Engineer: How can a small helical binder cover leucines and aromatic rings while also accommodating the charged side chains among them? That is the problem at this site on a bacterial phosphoribosyltransferase domain-containing protein.

The target sequence is: MCFPGTCRVCGRVLIGQEKMLCLRCLYDLPRTYHWIFPCHFITEPLSSMPSCTGAISFLFFREESPYRKLLHRFKYGGEKEIGLYMGFLYGKELLRFHTTTEKPVIIPIPMSSFKRRKRGYNQAEWLAAGIALATGWKLDVSAVKRVREKTSQTVYDREGRRENMKNSFIAQSIPYREVLVVDDIITTGATMESCAKAILDTNADIRIGFASLAYVE

The starting minibinder, of 65 residues, is: PSKEEFLEILSDPADASEKELEEKKENLRKILKQLGDRSPEENEKIVKKFVDFVYEFKEDRDKLQ

In silico complex, binder last:
Amino acid sequence: MCFPGTCRVCGRVLIGQEKMLCLRCLYDLPRTYHWIFPCHFITEPLSSMPSCTGAISFLFFREESPYRKLLHRFKYGGEKEIGLYMGFLYGKELLRFHTTTEKPVIIPIPMSSFKRRKRGYNQAEWLAAGIALATGWKLDVSAVKRVREKTSQTVYDREGRRENMKNSFIAQSIPYREVLVVDDIITTGATMESCAKAILDTNADIRIGFASLAYVE
Amino acid sequence: PSKEEFLEILSDPADASEKELEEKKENLRKILKQLGDRSPEENEKIVKKFVDFVYEFKEDRDKLQ
Repeated sequence: MCFPGTCRVCGRVLIGQEKMLCLRCLYDLPRTYHWIFPCHFITEPLSSMPSCTGAISFLFFREESPYRKLLHRFKYGGEKEIGLYMGFLYGKELLRFHTTTEKPVIIPIPMSSFKRRKRGYNQAEWLAAGIALATGWKLDVSAVKRVREKTSQTVYDREGRRENMKNSFIAQSIPYREVLVVDDIITTGATMESCAKAILDTNADIRIGFASLAYVE
Repeated sequence: PSKEEFLEILSDPADASEKELEEKKENLRKILKQLGDRSPEENEKIVKKFVDFVYEFKEDRDKLQ
């Protein structure tokens, strides 16, 4: 991993203490500021889950924004350190406004084998790592796993088959009271909802918050 | 916020010590070990570059006084 000498957003040569982004682009990051308000919810499906404590994003994503290049480099350009850096910035904000004594355990949403091969790494894991470093909160990359997309006998019957296709995740029994589920981008929240349901199926009475790097408006 | 105030928010606490910096390095090492199969040498490069970023922000904050 390295820190190249140009801004990932505007392309200007980085100077002084600048890392990945020049100070202008860093200052102008399109922050949502969702974390300032308790119980903020980006989408309705997440807000209707009784164990969900909030669903927030660091950044707004706009297709015409120059920040699209930053996200593209992170998702498709192999630059996993962008996630570590953005997660660190995000975690500093989360910690600053964290008001309870309970520290959530950070759980990145697991990536399918197909996406891991296409992208080379799990973006949620690198974002979660940055958040964990900034907050000091525990990181658990093993609490949730994806169900294999191509399990055997997926032919329909009255039982099971549709449940396997609907349930993308399986969660372990975990001793945590509060978790923060992390993904790279939220649009509808369907992936986070599916992950939360898997956690709750195995772990009653756990509180679940959600954090993403970007929200598509 | 001003650029200086923004940089202050991103830095370690004002009373950060060499001991606290080493704790952050060790925490990052543990985190990187969880994430996947990289050599310890590759992880150490990430640790050094990233922690230098955090340490430099502390020094820049001291210059704003």

Analyst: Structures and outcomes here are computed, not measured, and each shift in binding reflects how a structure prediction model rates that variant's interface. Each design modifies the baseline, the best binder so far.

Engineer: What does I to Y at position 46, in the binder's third helix, do?

Analyst: It is predicted to be neutral. Isoleucine grazes target L84 and W126, while tyrosine rests against K80 and W126. Binder P1 loses a backbone hydrogen bond to target Y27, and the baseline stays.

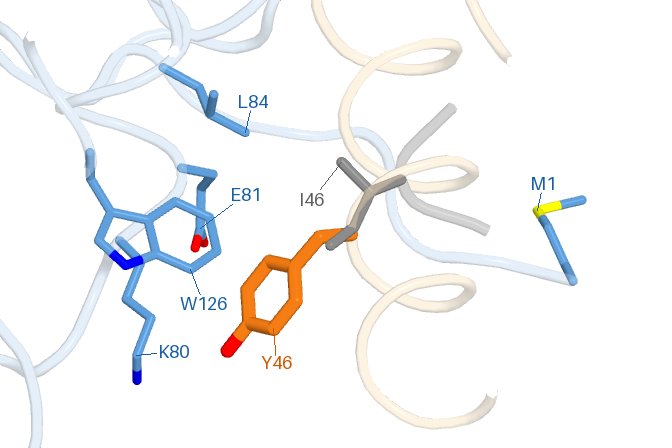
I to Y at position 46, with the old side chain gray, the new one orange, and target residues including K80, L84 and W126 blue. In every panel, a dashed line is a polar contact in that particular model; the discussion ignores those that don't recur across predictions.

Engineer: And F to W at position 6, in the first helix, with F to M at position 50, in the third?

Analyst: The pair ranks about level and is not kept. Binder W6 retains target R31 but trades L26 and Y27 for E93. Binder M50 holds target L84 and Y85 but gives up F88 and L133. Neither change can be judged separately.

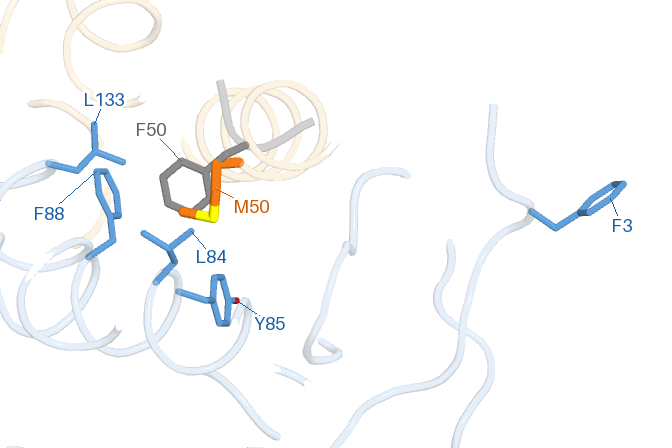
F to M at position 50, with target L84, Y85, F88 and L133.

Engineer: What about F to V at position 6?

Analyst: Predicted affinity holds steady, so the baseline stands. Valine keeps target L26 but loses Y27 and R31, suggesting that the ring is dispensable.

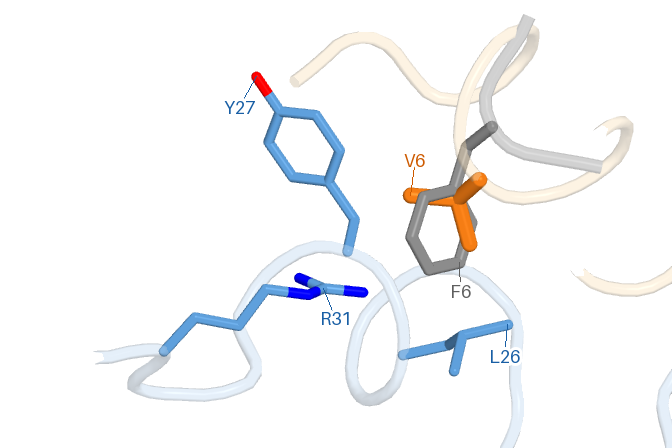
F to V at position 6, with target L26, Y27 and R31.

Engineer: How does I to M at position 46 fare?

Analyst: It is predicted to be neutral and is dropped. Methionine lies more fully against target L84 and W126 and adds E81. As with tyrosine, extra contact here brings no evident advantage.

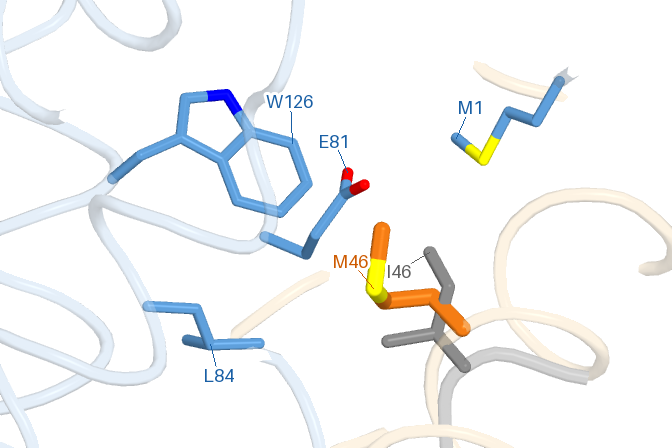
I to M at position 46, with target E81, L84 and W126.

Engineer: And L to Y at position 28, in the second helix?

Analyst: The rank hardly moves, so leucine stays. Tyrosine keeps target L133 but loses L84. Binder L32 takes up that contact, which may compensate.

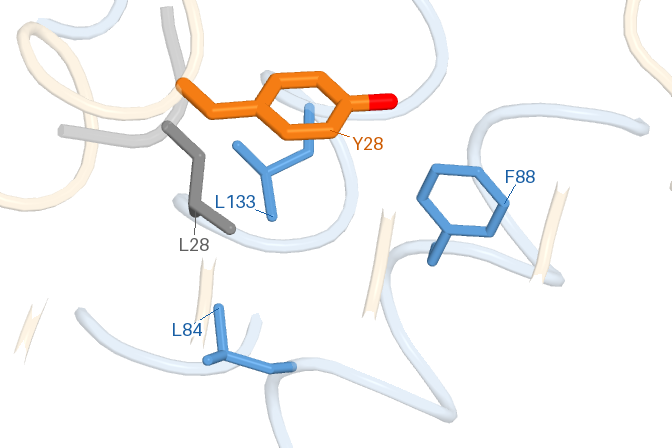
L to Y at position 28, with target L84, F88 and L133.

Engineer: What happens with K to F at position 49, in the third helix?

Analyst: Predicted affinity is essentially unchanged, as is the baseline. Lysine has no consistent partner, and phenylalanine reaches target K19 and M20 without apparent benefit.

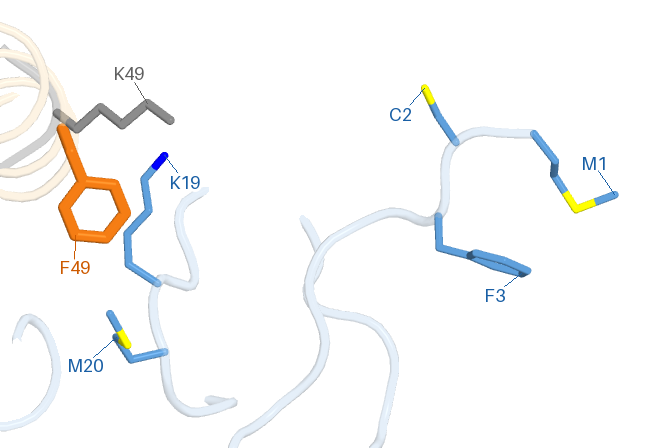
K to F at position 49, with target K19 and M20.

Engineer: And I to V at position 31, in the second helix?

Analyst: Predicted affinity decreases, so isoleucine stays. It nestles against target A129, A132 and L133, whereas the valine design cannot be placed reliably. The longer side chain may be needed to fill the space over those small alanines.

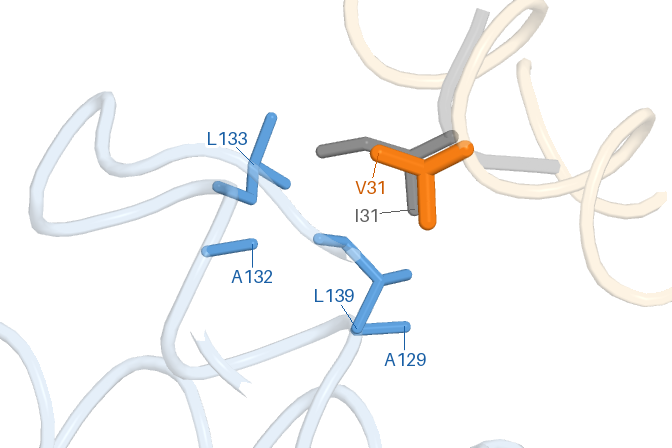
I to V at position 31, with target A129, A132 and L133.

Engineer: What about F to W at position 53, in the third helix?

Analyst: It ranks better and becomes the baseline. Both rings lie against target K19, while binder P1 loses its hydrogen bond to target Y27 and binder D12 its salt bridge to target K92. These contacts do not explain the gain.

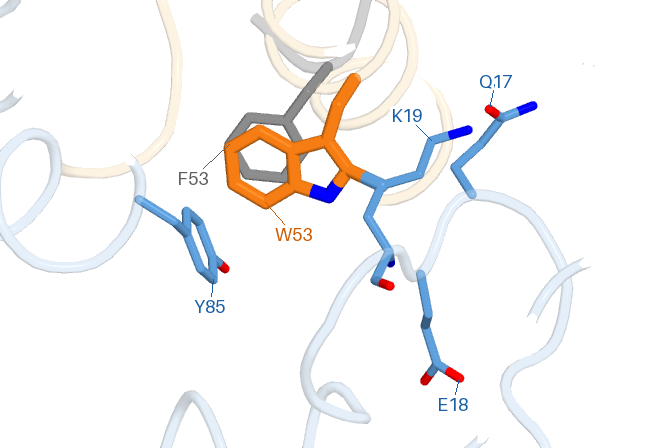
F to W at position 53, with target K19 and Y85.

Engineer: How does K to D at position 49 fare?

Analyst: Predicted affinity increases, and the change is kept. Where lysine lacks a steady partner, aspartate brushes target K19 and Y85, and binder W53 now reaches target L89. Since phenylalanine also removes the positive charge without helping, a negative charge near target K19 may be what matters.

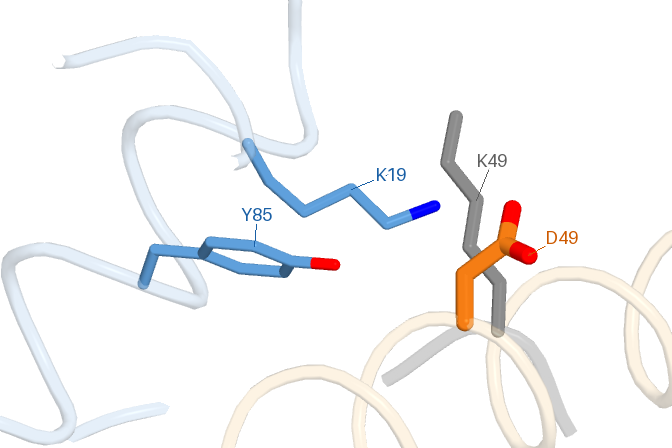
K to D at position 49, with target K19 and Y85.

Engineer: And Q to K at position 34, in the second helix?

Analyst: That is predicted to be neutral and is left out. Glutamine skims target L139 and V141, while lysine hydrogen bonds to the L139 backbone. Such a bond may do little more than replace one with water.

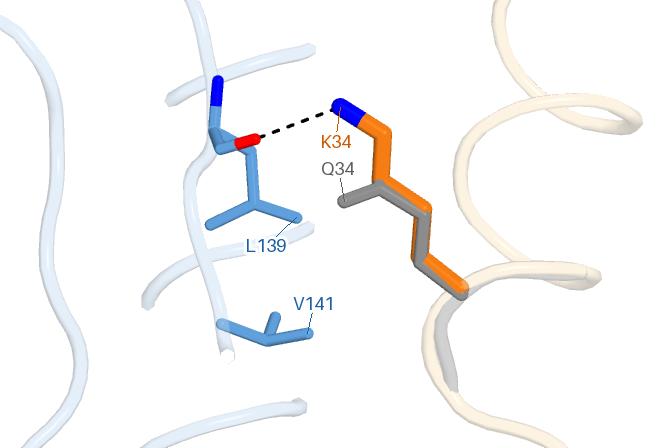
Q to K at position 34, with target L139 and V141.

Engineer: What of W to Y at position 53 with E to Y at position 56, both in the third helix?

Analyst: Together they are predicted to be deleterious, and the baseline stands. Binder Y53 keeps target K19 and Y85 but loses L89. Binder Y56 only grazes target Q17, losing glutamate's hydrogen bond to its backbone. Either loss could be responsible.

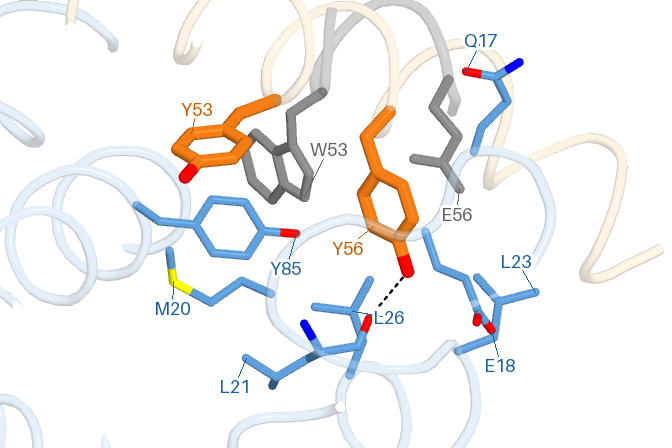
W to Y at position 53 and E to Y at position 56, with target Q17, E18 and Y85.

Engineer: And A to I at loop position 16, E to F at position 56 and F to M at position 57?

Analyst: This design ranks better, and all three changes carry forward. Binder F56 exchanges the hydrogen bond for broad contact with target G16, Q17, E18 and L23. Binder M57 keeps target L26 and adds L23, while position 16 has no stable partner before or after. Wider nonpolar coverage may help, but the binder also shifts, so no single change earns the credit.

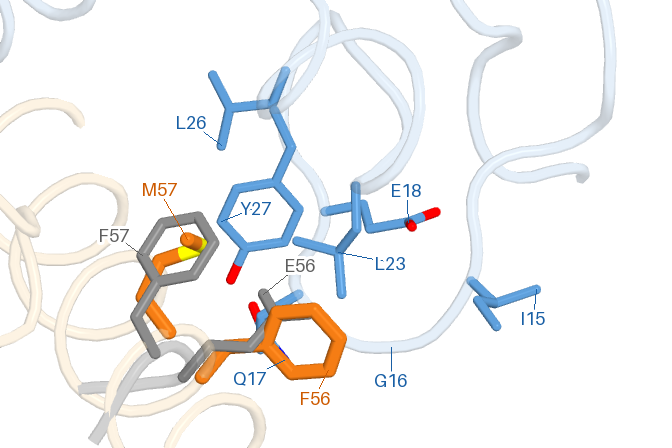
E to F at position 56 and F to M at position 57, with target G16, Q17, E18, L23 and L26.

Engineer: What about L to E at position 35, in the second helix, with E to R at position 42 and D to A at position 49, in the third?

Analyst: Predicted affinity decreases sharply, and none is kept. In the baseline, binder L35 sits against target E125 and W126, while binder E42 and D49 form salt bridges with target K80 and K19, respectively. The variant has no dependable placement. It plausibly loses both bridges and brings like charges together, but the causes cannot be separated.

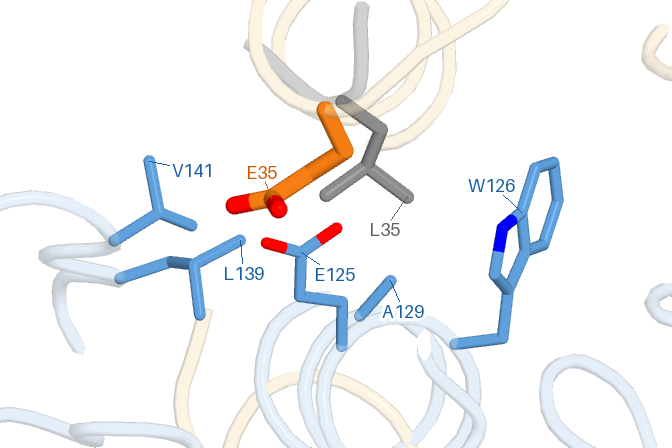
L to E at position 35, overlaid on the baseline pose, with target E125 and W126.

Engineer: And D to L at position 12, in the first helix, with D to L at position 60, in the third?

Analyst: The pair is predicted to be beneficial and joins the baseline. Binder D12 only brushes target K92, whereas leucine settles against L89, K92 and E93, probably suiting their hydrocarbon portions. Position 60 touches target L23 either way. The pose also shifts, bringing binder I16 onto target F88, so the gain may be shared.

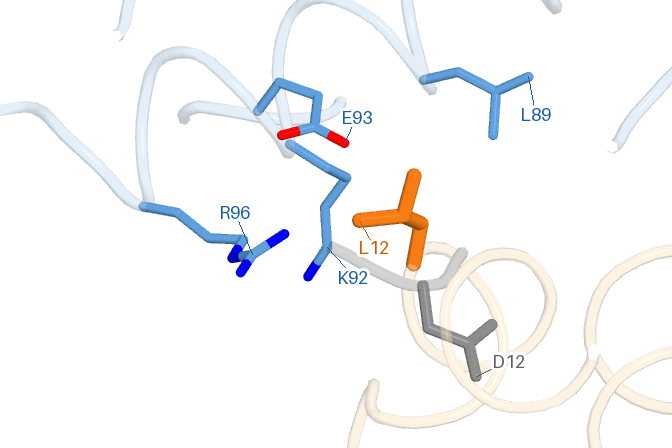
D to L at position 12, with target L89, K92 and E93.

Engineer: What does R to N at position 38, in a loop, do?

Analyst: It ranks about the same, so arginine stays. Contact with target W126 gives way to a hydrogen bond with K80. Binder D37 gains a hydrogen bond to target W126 but nears the like-charged E125, so the effects may cancel.

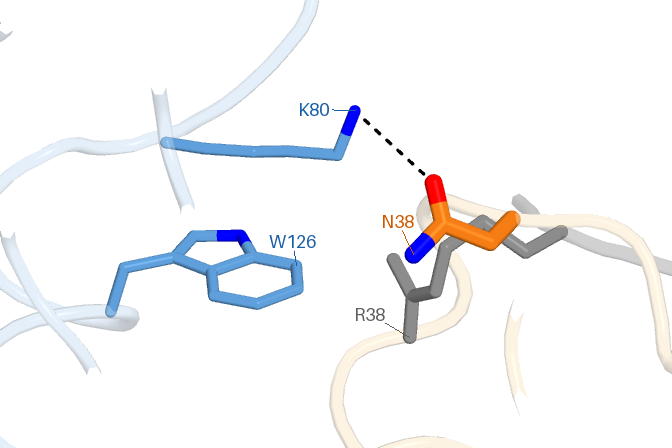
R to N at position 38, with target K80 and W126.

Engineer: And F to K at position 6 with L to E at position 60?

Analyst: Predicted affinity increases, and both are kept. Position 6 still meets target Y27, and position 60 target L23, so their own contacts explain little. Binder E8 gains salt bridges to target R31 and R96, which may outweigh its new proximity to target E93.

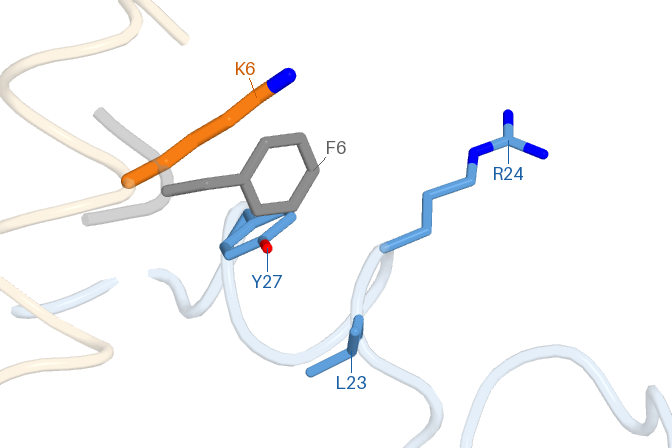
F to K at position 6, with target L23, R24 and Y27.

Engineer: How does L to I at position 35 fare?

Analyst: The change is predicted to be neutral, and leucine remains. Both side chains lie against target E125 and W126, suggesting that either hydrophobic shape fits.

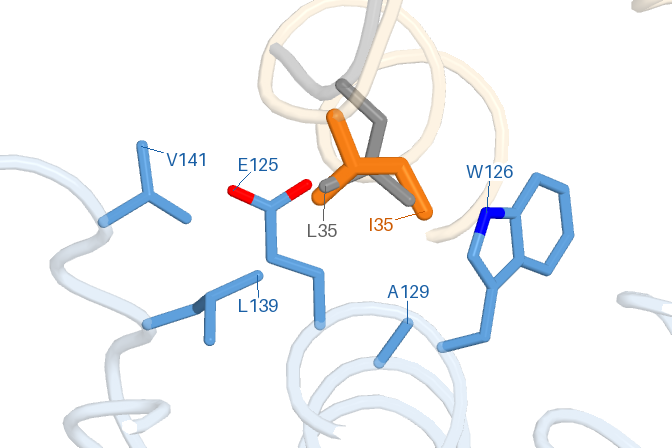
L to I at position 35, with target E125 and W126.

Engineer: Which design ranks best overall?

Analyst: The one carrying K6, L12, I16, D49, W53, F56, M57 and E60. It ranks far better than the start, and its interface is predicted with confidence.

Its sequence is: PSKEEKLEILSLPADISEKELEEKKENLRKILKQLGDRSPEENEKIVKDFVDWVYFMKEERDKLQ

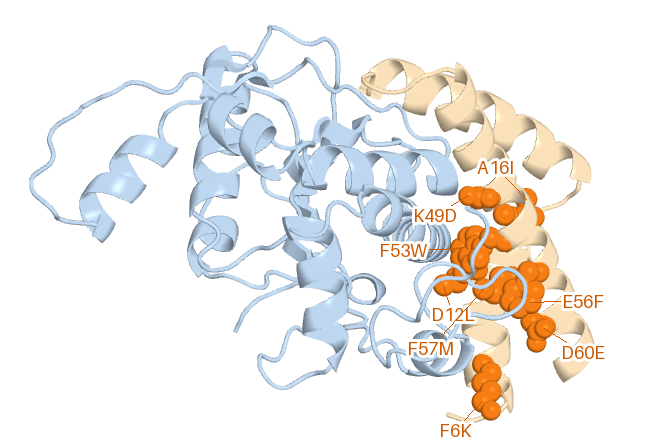
The final complex, with the target pale blue, the binder pale orange and side chains that differ from the start as orange spheres.

Engineer: So what does this target want from a binder?

Analyst: The predictions favor a hydrophobic face on the second helix, with binder I31 over target A129, A132 and L133, and leucine or isoleucine at position 35 against target W126. On the third helix, they favor tryptophan at position 53 against target K19, Y85, F88 and L89, and aspartate at position 49 near target K19 and Y85.

Other preferences rest on combined changes: binder F56 along the target loop from G16 to E18, binder M57 on target L23 and L26, binder L12 by target L89, and binder I16 on target F88. Charged residues at binder positions 6 and 60 are likewise favored as a pair.

The predictions argue against shortening binder I31, against tyrosines at positions 53 and 56 together, and against combining an acid at position 35 with loss of the acids facing target K19 and K80. An added contact alone, as at binder positions 34 and 46, need not raise predicted affinity.